Engineer: A glutamate on one of the target's helices meets both an arginine and a threonine of our nanobody. The target is a putative bacterial pterin-4-alpha-carbinolamine dehydratase, and both chains are numbered sequentially.

Target: MELNQKKCVPCEGGVPKLTAEEIAVLAPKVAAWRVVDHRRLQRRFEFENFVAALAFVNRMADLAEREGHHPDFSVQYSLVDVTIWTHAIGGLSENDFILAAKIDQL

Starting nanobody: QVQLQESGGGLVQAGGSLRLSCAASGSISDIYGLTWYRQAPGKQREWVATMLTYGTILYASSVEGRFTLSRDNAKNTVYLQMNSLKPEDTAVYYCNLRTPYDDYWGQGTQVTVSS

Modelled complex:
């Protein structure tokens, strides 16, 4: 099953952080995202204008609510910077990769 | 406390198969990130495969397509089915359970693949 077809599952700090080896297997599946310090996924999205950027943010918010897993993000006019990590464990879980793959389809 | 026990190792000819088991016992409700490692004589310990939460399975490239990880949810047991075994698969195989706070290891089970 492809990552973008999986469902995020609540972890509430009960799962371990992914290891560097595990991340190395998952990272190519979300190749547009940068793995930072083995603890975060980051991607910048560019849009034609502010309205298009906000429309993306609203679609992302809707997705995040359905998945129960939420990114950090910032908007600078037509640019949206997105950071995904699992706050409860201070690092990356499989949910972070699932959400990244789904955001890639928005 | 969590205890891990590997079983199923042994001697097998190249091209053969073995199934390893890792049983987790003790005061534990879930086994997330249950992982197999192996270590051959004179070599560093090598990651083999991980059973992640909710059925996601990751394999090292050296074993992908030949090894299959599965879980019996009711028994807190993970199985490593090893097919098409090669002499280079010879190693002590260890199971490992990581939690957010602790790291548990089994004692290991020897797998020997003869040519």
């Amino acid at each position: 099953m492809e990552l973008n077809q999986k469902k995020c599952v609540p972890c509430e700090g009960g799962v371990p952080k992914l290891t560097a080896e595990e991340i190395a297997v998952l990272a190519p599946k979300v190749a547009a995202w940068r793995v930072v310090d083995h603890r975060r996924l980051q991607r910048r999205f560019e849009f034609e204008n502010f309205v298009a950027a906000l429309a993306f943010v609203n679609r992302m918010a809707d997705l995040a609510e359905r998945e129960g897993h939420h990114p950090d993000f910032s908007v600078q006019y037509s640019l949206v910077d997105v950071t995904i990590w699992t706050h409860a464990i201070g690092g990356l879980s499989e949910n972070d990769f699932i959400l990244a793959a789904k955001i890639d389809q928005l | 406390q969590v205890q891990l026990q590997e079983s199923g190792g042994g001697l097998v000819q190249a091209g053969g198969s073995l199934r390893l088991s890792c049983a987790a016992s003790g005061s534990i409700s879930d086994i997330y990130g249950l992982t197999w490692y192996r270590q051959a004589p004179g070599k560093q310990r090598e990651w083999v495969a991980t059973m992640l939460t909710y059925g996601t399975i990751l394999y090292a490239s050296s074993v992908e397509g030949r090894f299959t990880l599965s879980r019996d949810n009711a028994k807190n047991t993970v199985y490593l089915q090893m097919n098409s075994l090669k002499p280079e698969d010879t190693a002590v195989y260890y199971c490992n359970l990581r939690t957010p706070y602790d790291d548990y290891w089994g004692q290991g089970t020897q797998v020997t693949v003869s040519s």

Analyst: That is target E22, held by binder R98 and T50. Every structure and binding change here is a computational prediction, not a measurement.

Engineer: The first trial is Y54A in CDR2, where the tyrosine rests on target V9. Is it predicted to bind weaker or stronger?

Analyst: Stronger, most likely. A54 touches target E94, and the backbones of A54 and binder T56 hydrogen-bond to it. Removing the ring probably lets the loop settle closer. This becomes the parent.

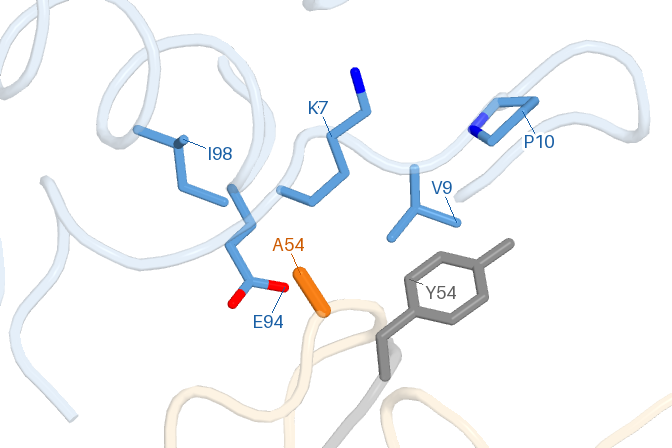
Y54A near target V9 and E94, with the old side chain gray, the new one orange and target residues blue. Throughout, dashed lines are the polar contacts of just the one model drawn; the text goes by what most predictions agree on, which may be fewer bonds.

Engineer: A54 sits against target E94, while framework Y59 grazes target V25. Does A54L+Y59H leave predicted binding unchanged?

Analyst: No, predicted binding falls sharply. L54 keeps the E94 contacts and reaches target V9, and H59 remains peripheral. The contacts don't explain the loss, and neither edit is isolated.

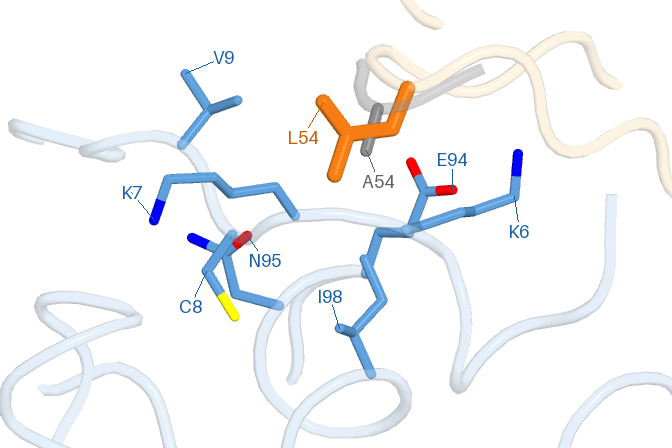
A54L beside target V9 and E94.

Engineer: P100 in CDR3 lies on target G14 and V15. Tell me plainly whether P100E helps or harms.

Analyst: Neither, really, in the model. E100 hydrogen-bonds to the G14 backbone but leaves V15, perhaps an even trade. The parent stays.

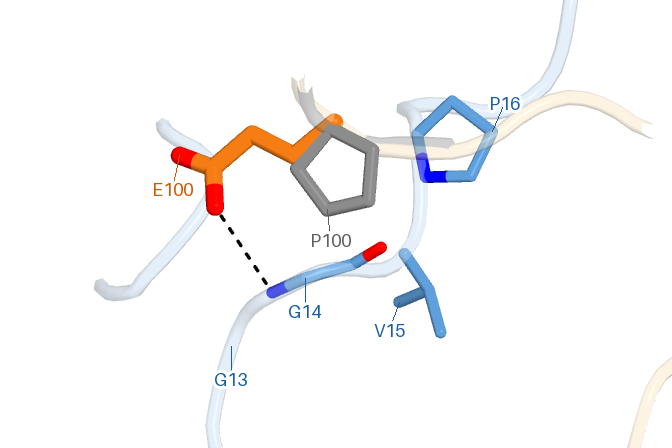
P100E beside target G14 and V15.

Engineer: T50 in CDR2 hydrogen-bonds to target E22. What happens to modelled binding with T50R?

Analyst: It likely drops steeply, and no reliable pose emerges. Arginine complements glutamate in charge, but is probably too long for a space that threonine fills.

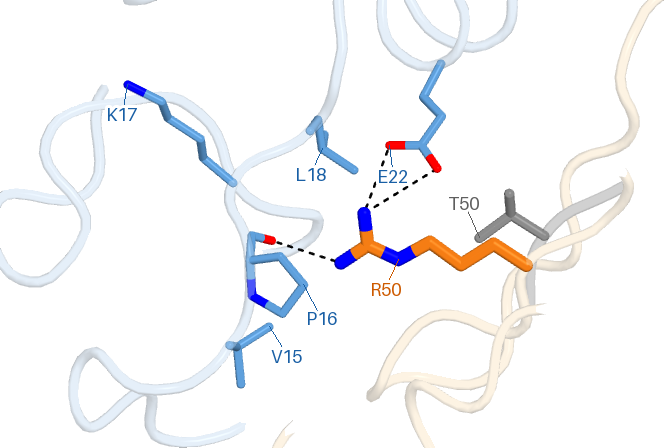
T50R near target L18 and E22.

Engineer: L52 in CDR2 nestles against target L18 and E94. Where does L52I land relative to the parent?

Analyst: Below it, by prediction. I52 touches the same residues, but binder T53 and A54 lose their backbone bonds to E94. Branching next to the backbone may displace the loop.

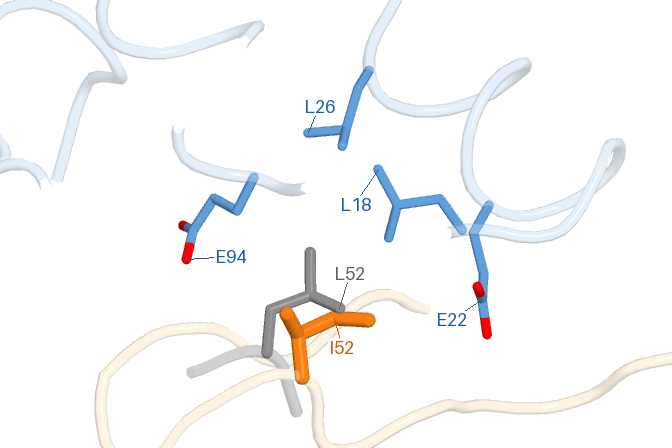
L52I beside target L18 and E94.

Engineer: R98 in CDR3 forms a salt bridge with target E22, bonds to the K17 backbone and touches P16. Is R98I expected to bind weaker or stronger?

Analyst: Much weaker, most likely. Only the P16 contact survives. A hydrocarbon side chain supplies neither charge nor hydrogen bonds, which probably accounts for the loss.

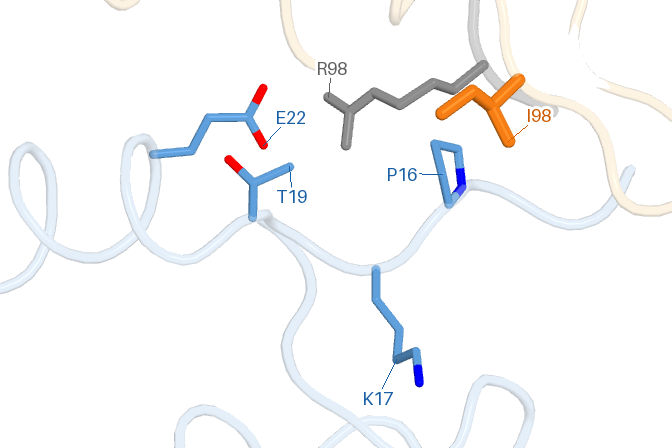
R98I near target P16, K17 and E22.

Engineer: L52V+G55P changes the leucine on target L18 and E94, and a CDR2 glycine that brushes target K6 and E94. Is computed binding unchanged?

Analyst: No, expected binding plunges, with no trustworthy pose. Valine may underfill the leucine's place, or proline may strain the turn; the pair can't tell us which.

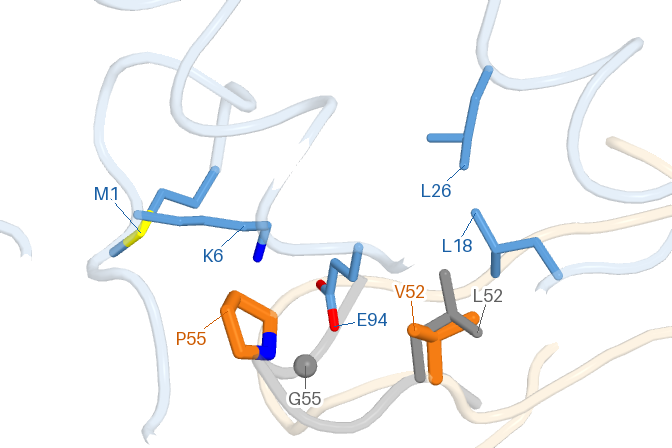
L52V+G55P laid onto the parent's pose, near target K6, L18 and E94.

Engineer: Does P100Y, replacing the proline on target G14 and V15, help or harm?

Analyst: Neither, the model suggests. Y100 touches target G14 and I89 and bonds to the A88 backbone. This position seems to accept quite different side chains. The parent stays.

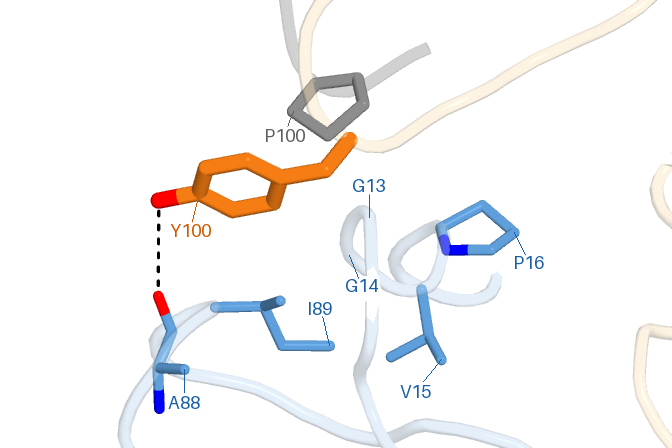
P100Y near target G14, A88 and I89.

Engineer: Beside L52, binder T53 touches target V9 and bonds to E94 through its backbone. What happens with L52K+T53I?

Analyst: Predicted binding falls a long way, and the model finds no convincing pose. Burying lysine against target L18 could be costly, though the isoleucine may share the blame.

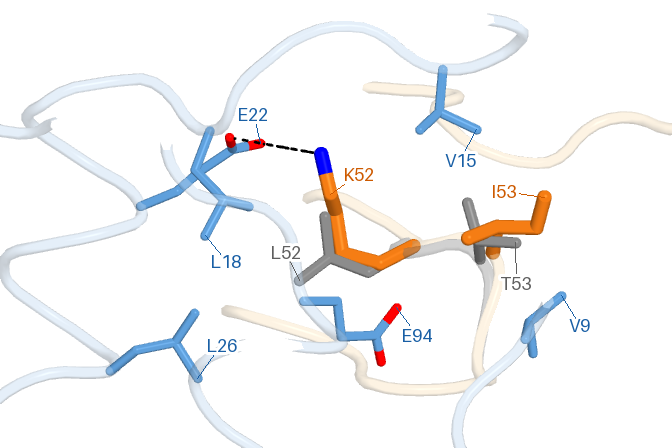
L52K+T53I near target V9, L18 and E94.

Engineer: T56 in CDR2 bonds to target E94 through side chain and backbone, and T53 touches target V9 and E94. Where does T53A+T56R land?

Analyst: Far below the parent, in the prediction. R56 gains a salt bridge to E94 and a bond to the target K7 backbone, but the pose moves. A53 hardly reaches V9, binder L52 leaves target L18, and A54 leaves E94. The new charge pair apparently can't repay that disruption.

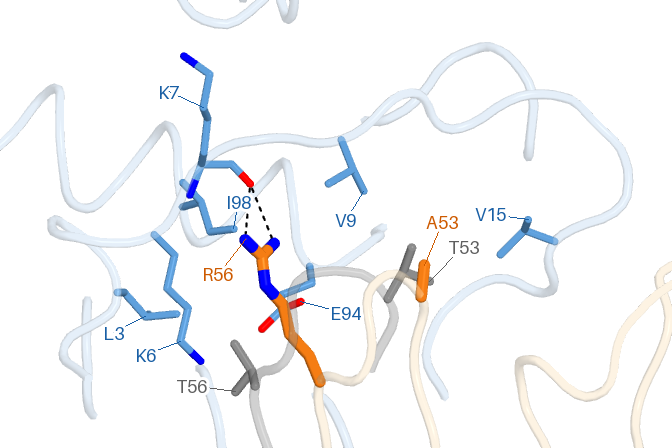
T53A+T56R near target K7, V9 and E94.

Engineer: L58 in CDR2 covers target E22, V25 and L26, while T53 leans on target V9. Is T53S+L58T predicted to bind weaker or stronger?

Analyst: Far weaker, most likely. S53 keeps its backbone bond to target E94 but loses V9, and T58 loses E22. Both edits remove nonpolar surface, so either could be responsible.

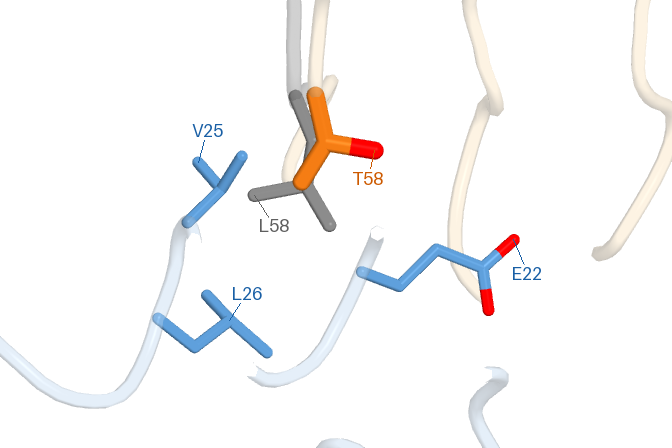
L58T beside target E22, V25 and L26.

Engineer: G33 in CDR1 has no steady contact, and P100 lies on target G14 and V15. Does G33N+P100E leave modelled binding unchanged?

Analyst: No, predicted binding goes up. N33 meets target P16, and binder I31 now reaches target V9 and V15. E100 touches target G14 and I89 and bonds to the V15 backbone. Since P100E alone is neutral, the gain probably comes from N33 or the combination. Both edits enter the new parent.

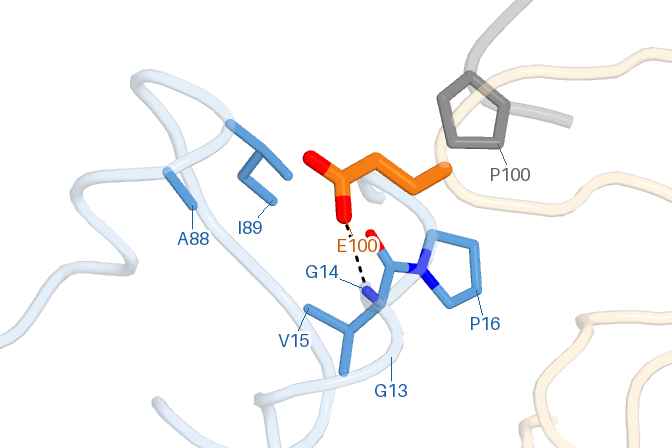
P100E near target G14, V15 and I89.

Engineer: Does L58M, replacing the leucine across target E22, V25 and L26, help or harm?

Analyst: It harms predicted binding. M58 covers the same residues, but binder W47 loses target E22 and T56 loses target K6. Flexible methionine may seat its neighbours less well.

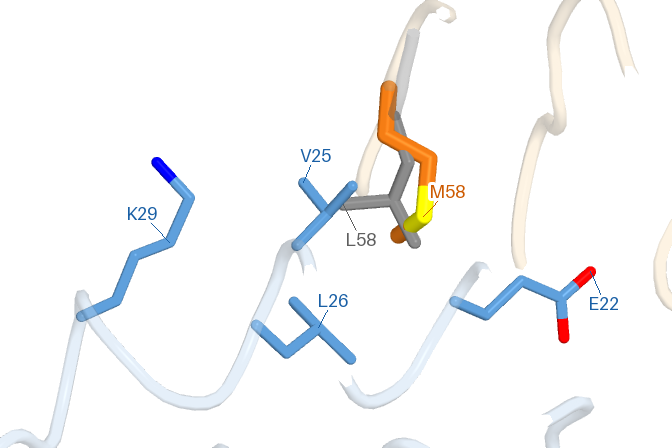
L58M beside target E22, V25 and L26.

Engineer: A54 touches target E94, and E100 meets target G14, V15 and I89. What happens with A54L+E100A?

Analyst: Binding is expected to go down. L54 adds target K6, V9 and I98, yet binder T53 loses V9 and T56 loses K6. A100 gives up I89 and the hydrogen bond. Both trials containing L54 fare worse, hinting at crowding, though neither isolates it.

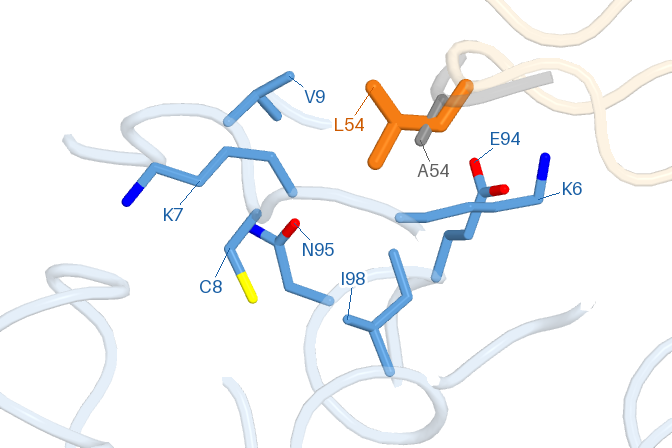
A54L near target K6, V9, E94 and I98.

Engineer: Y101 in CDR3 makes no lasting target contact. Where does Y101D land?

Analyst: On par, in the prediction. D101 makes none either, so it probably lies outside the interface. The parent stays.

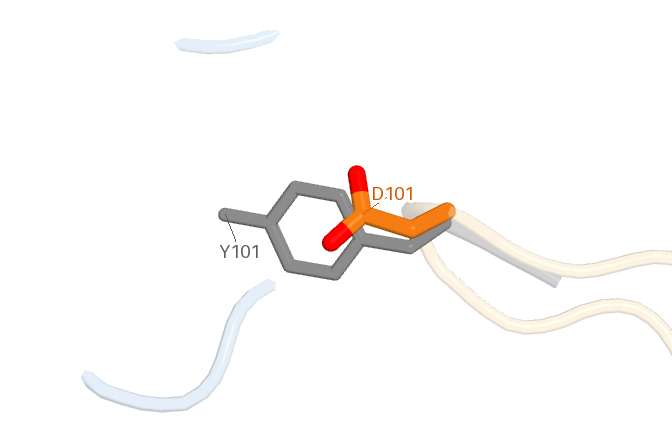
Y101D, with no target residue close enough to draw.

Engineer: T56 touches target K6 and hydrogen-bonds to target E94. Is T56I expected to bind weaker or stronger?

Analyst: Probably neither; roughly equal. I56 gives up the E94 bonds and rests on target L3, K6 and I98. Nonpolar contact seems to compensate. The parent keeps its threonine.

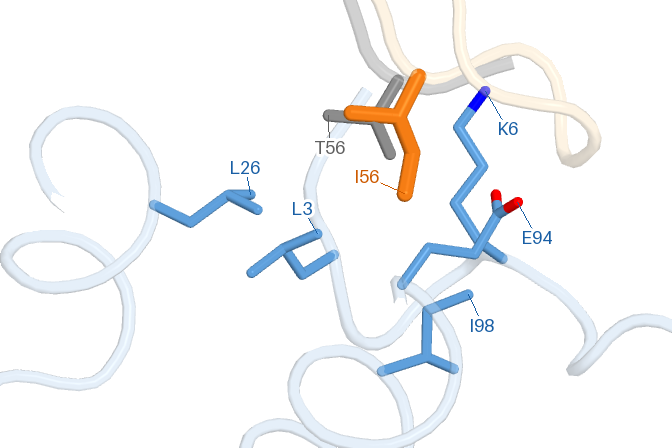
T56I near target L3, K6, E94 and I98.

Engineer: T35 in CDR1 only skims target E22, as Y59 does target V25. Does T35R+Y59T leave predicted binding unchanged?

Analyst: No, modelled binding goes down. R35 forms a salt bridge with E22 and T59 stays marginal, but binder I31 loses target V9 and V15, and T56 loses target K6. Another arginine may crowd E22, though the framework edit could also matter.

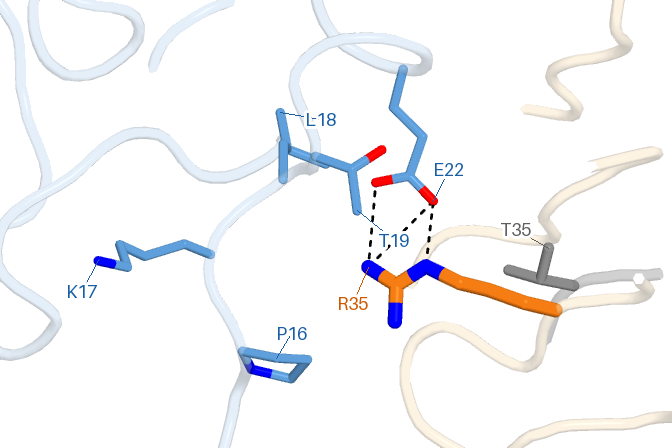
T35R near target P16 and E22.

Engineer: N33 touches target P16, and R98 holds target E22 and the K17 backbone. Does N33T+R98Y help or harm?

Analyst: It harms badly, by prediction. Both new residues touch P16, but the salt bridge and K17 bond vanish. As with R98I, losing the arginine is the likely cause, although N33T may contribute.

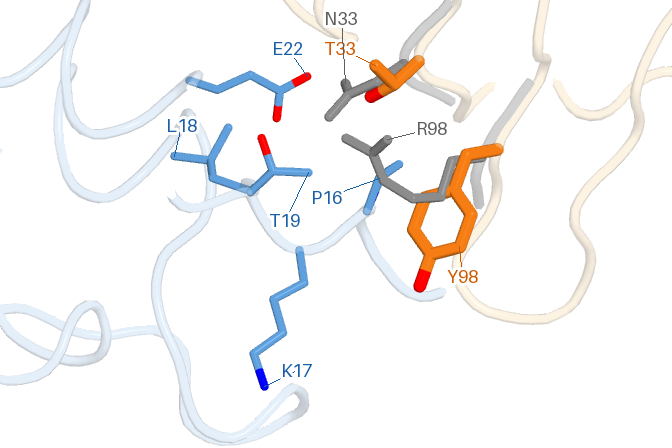
N33T+R98Y near target P16, K17 and E22.

Engineer: What happens with L52P, replacing the leucine against target L18 and E94?

Analyst: Computed binding collapses, and no dependable pose appears. Proline lacks leucine's reach and constrains the backbone, probably upsetting the loop that holds E94.

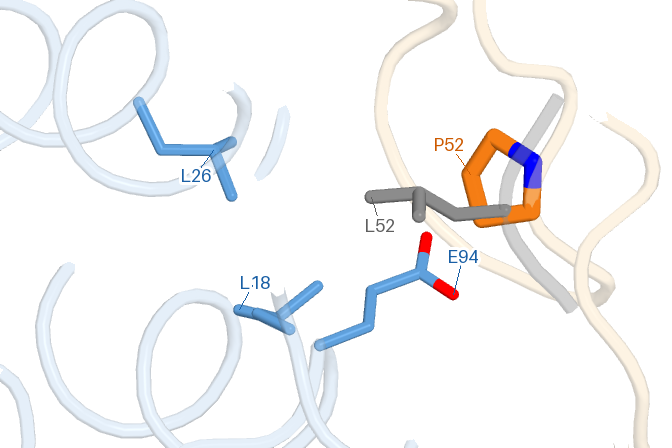
L52P laid onto the parent's pose, near target L18 and E94.

Engineer: Which design comes out best overall?

Analyst: The one carrying G33N+Y54A+P100E. It is predicted to bind far better than the start, with a confidently modelled interface.

Final nanobody: QVQLQESGGGLVQAGGSLRLSCAASGSISDIYNLTWYRQAPGKQREWVATMLTAGTILYASSVEGRFTLSRDNAKNTVYLQMNSLKPEDTAVYYCNLRTEYDDYWGQGTQVTVSS

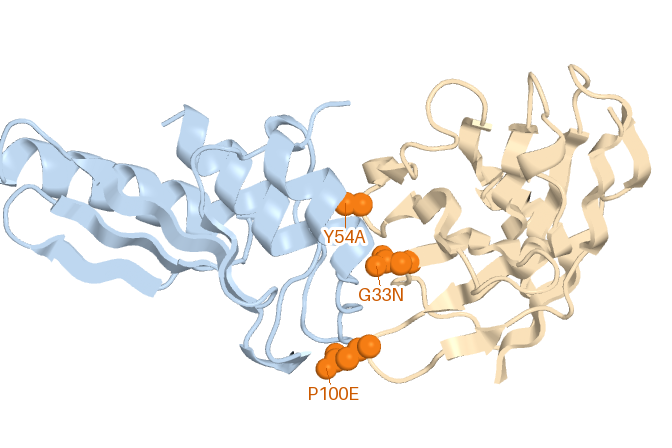
The final complex, with the target pale blue, the binder pale orange and side chains that differ from the start as orange spheres.

Engineer: So what does this target want from a binder?

Analyst: The predictions favor R98 and a compact, polar T50 at target E22, with W47 and L58 covering that helix. They favor leucine at binder 52 against target L18, and T53 with a small A54, letting the CDR2 backbone bond to target E94. I31 and N33 add contact along the target's loop from V9 to P16. Binder 56 accepts threonine or isoleucine, 100 accepts proline, glutamate or tyrosine, and 101 tolerates aspartate.

They disfavor replacing R98, L52 or L58, and probably bulk at 54. Extra arginines aimed at the target's glutamates also fare poorly in these variants, even when a salt bridge forms.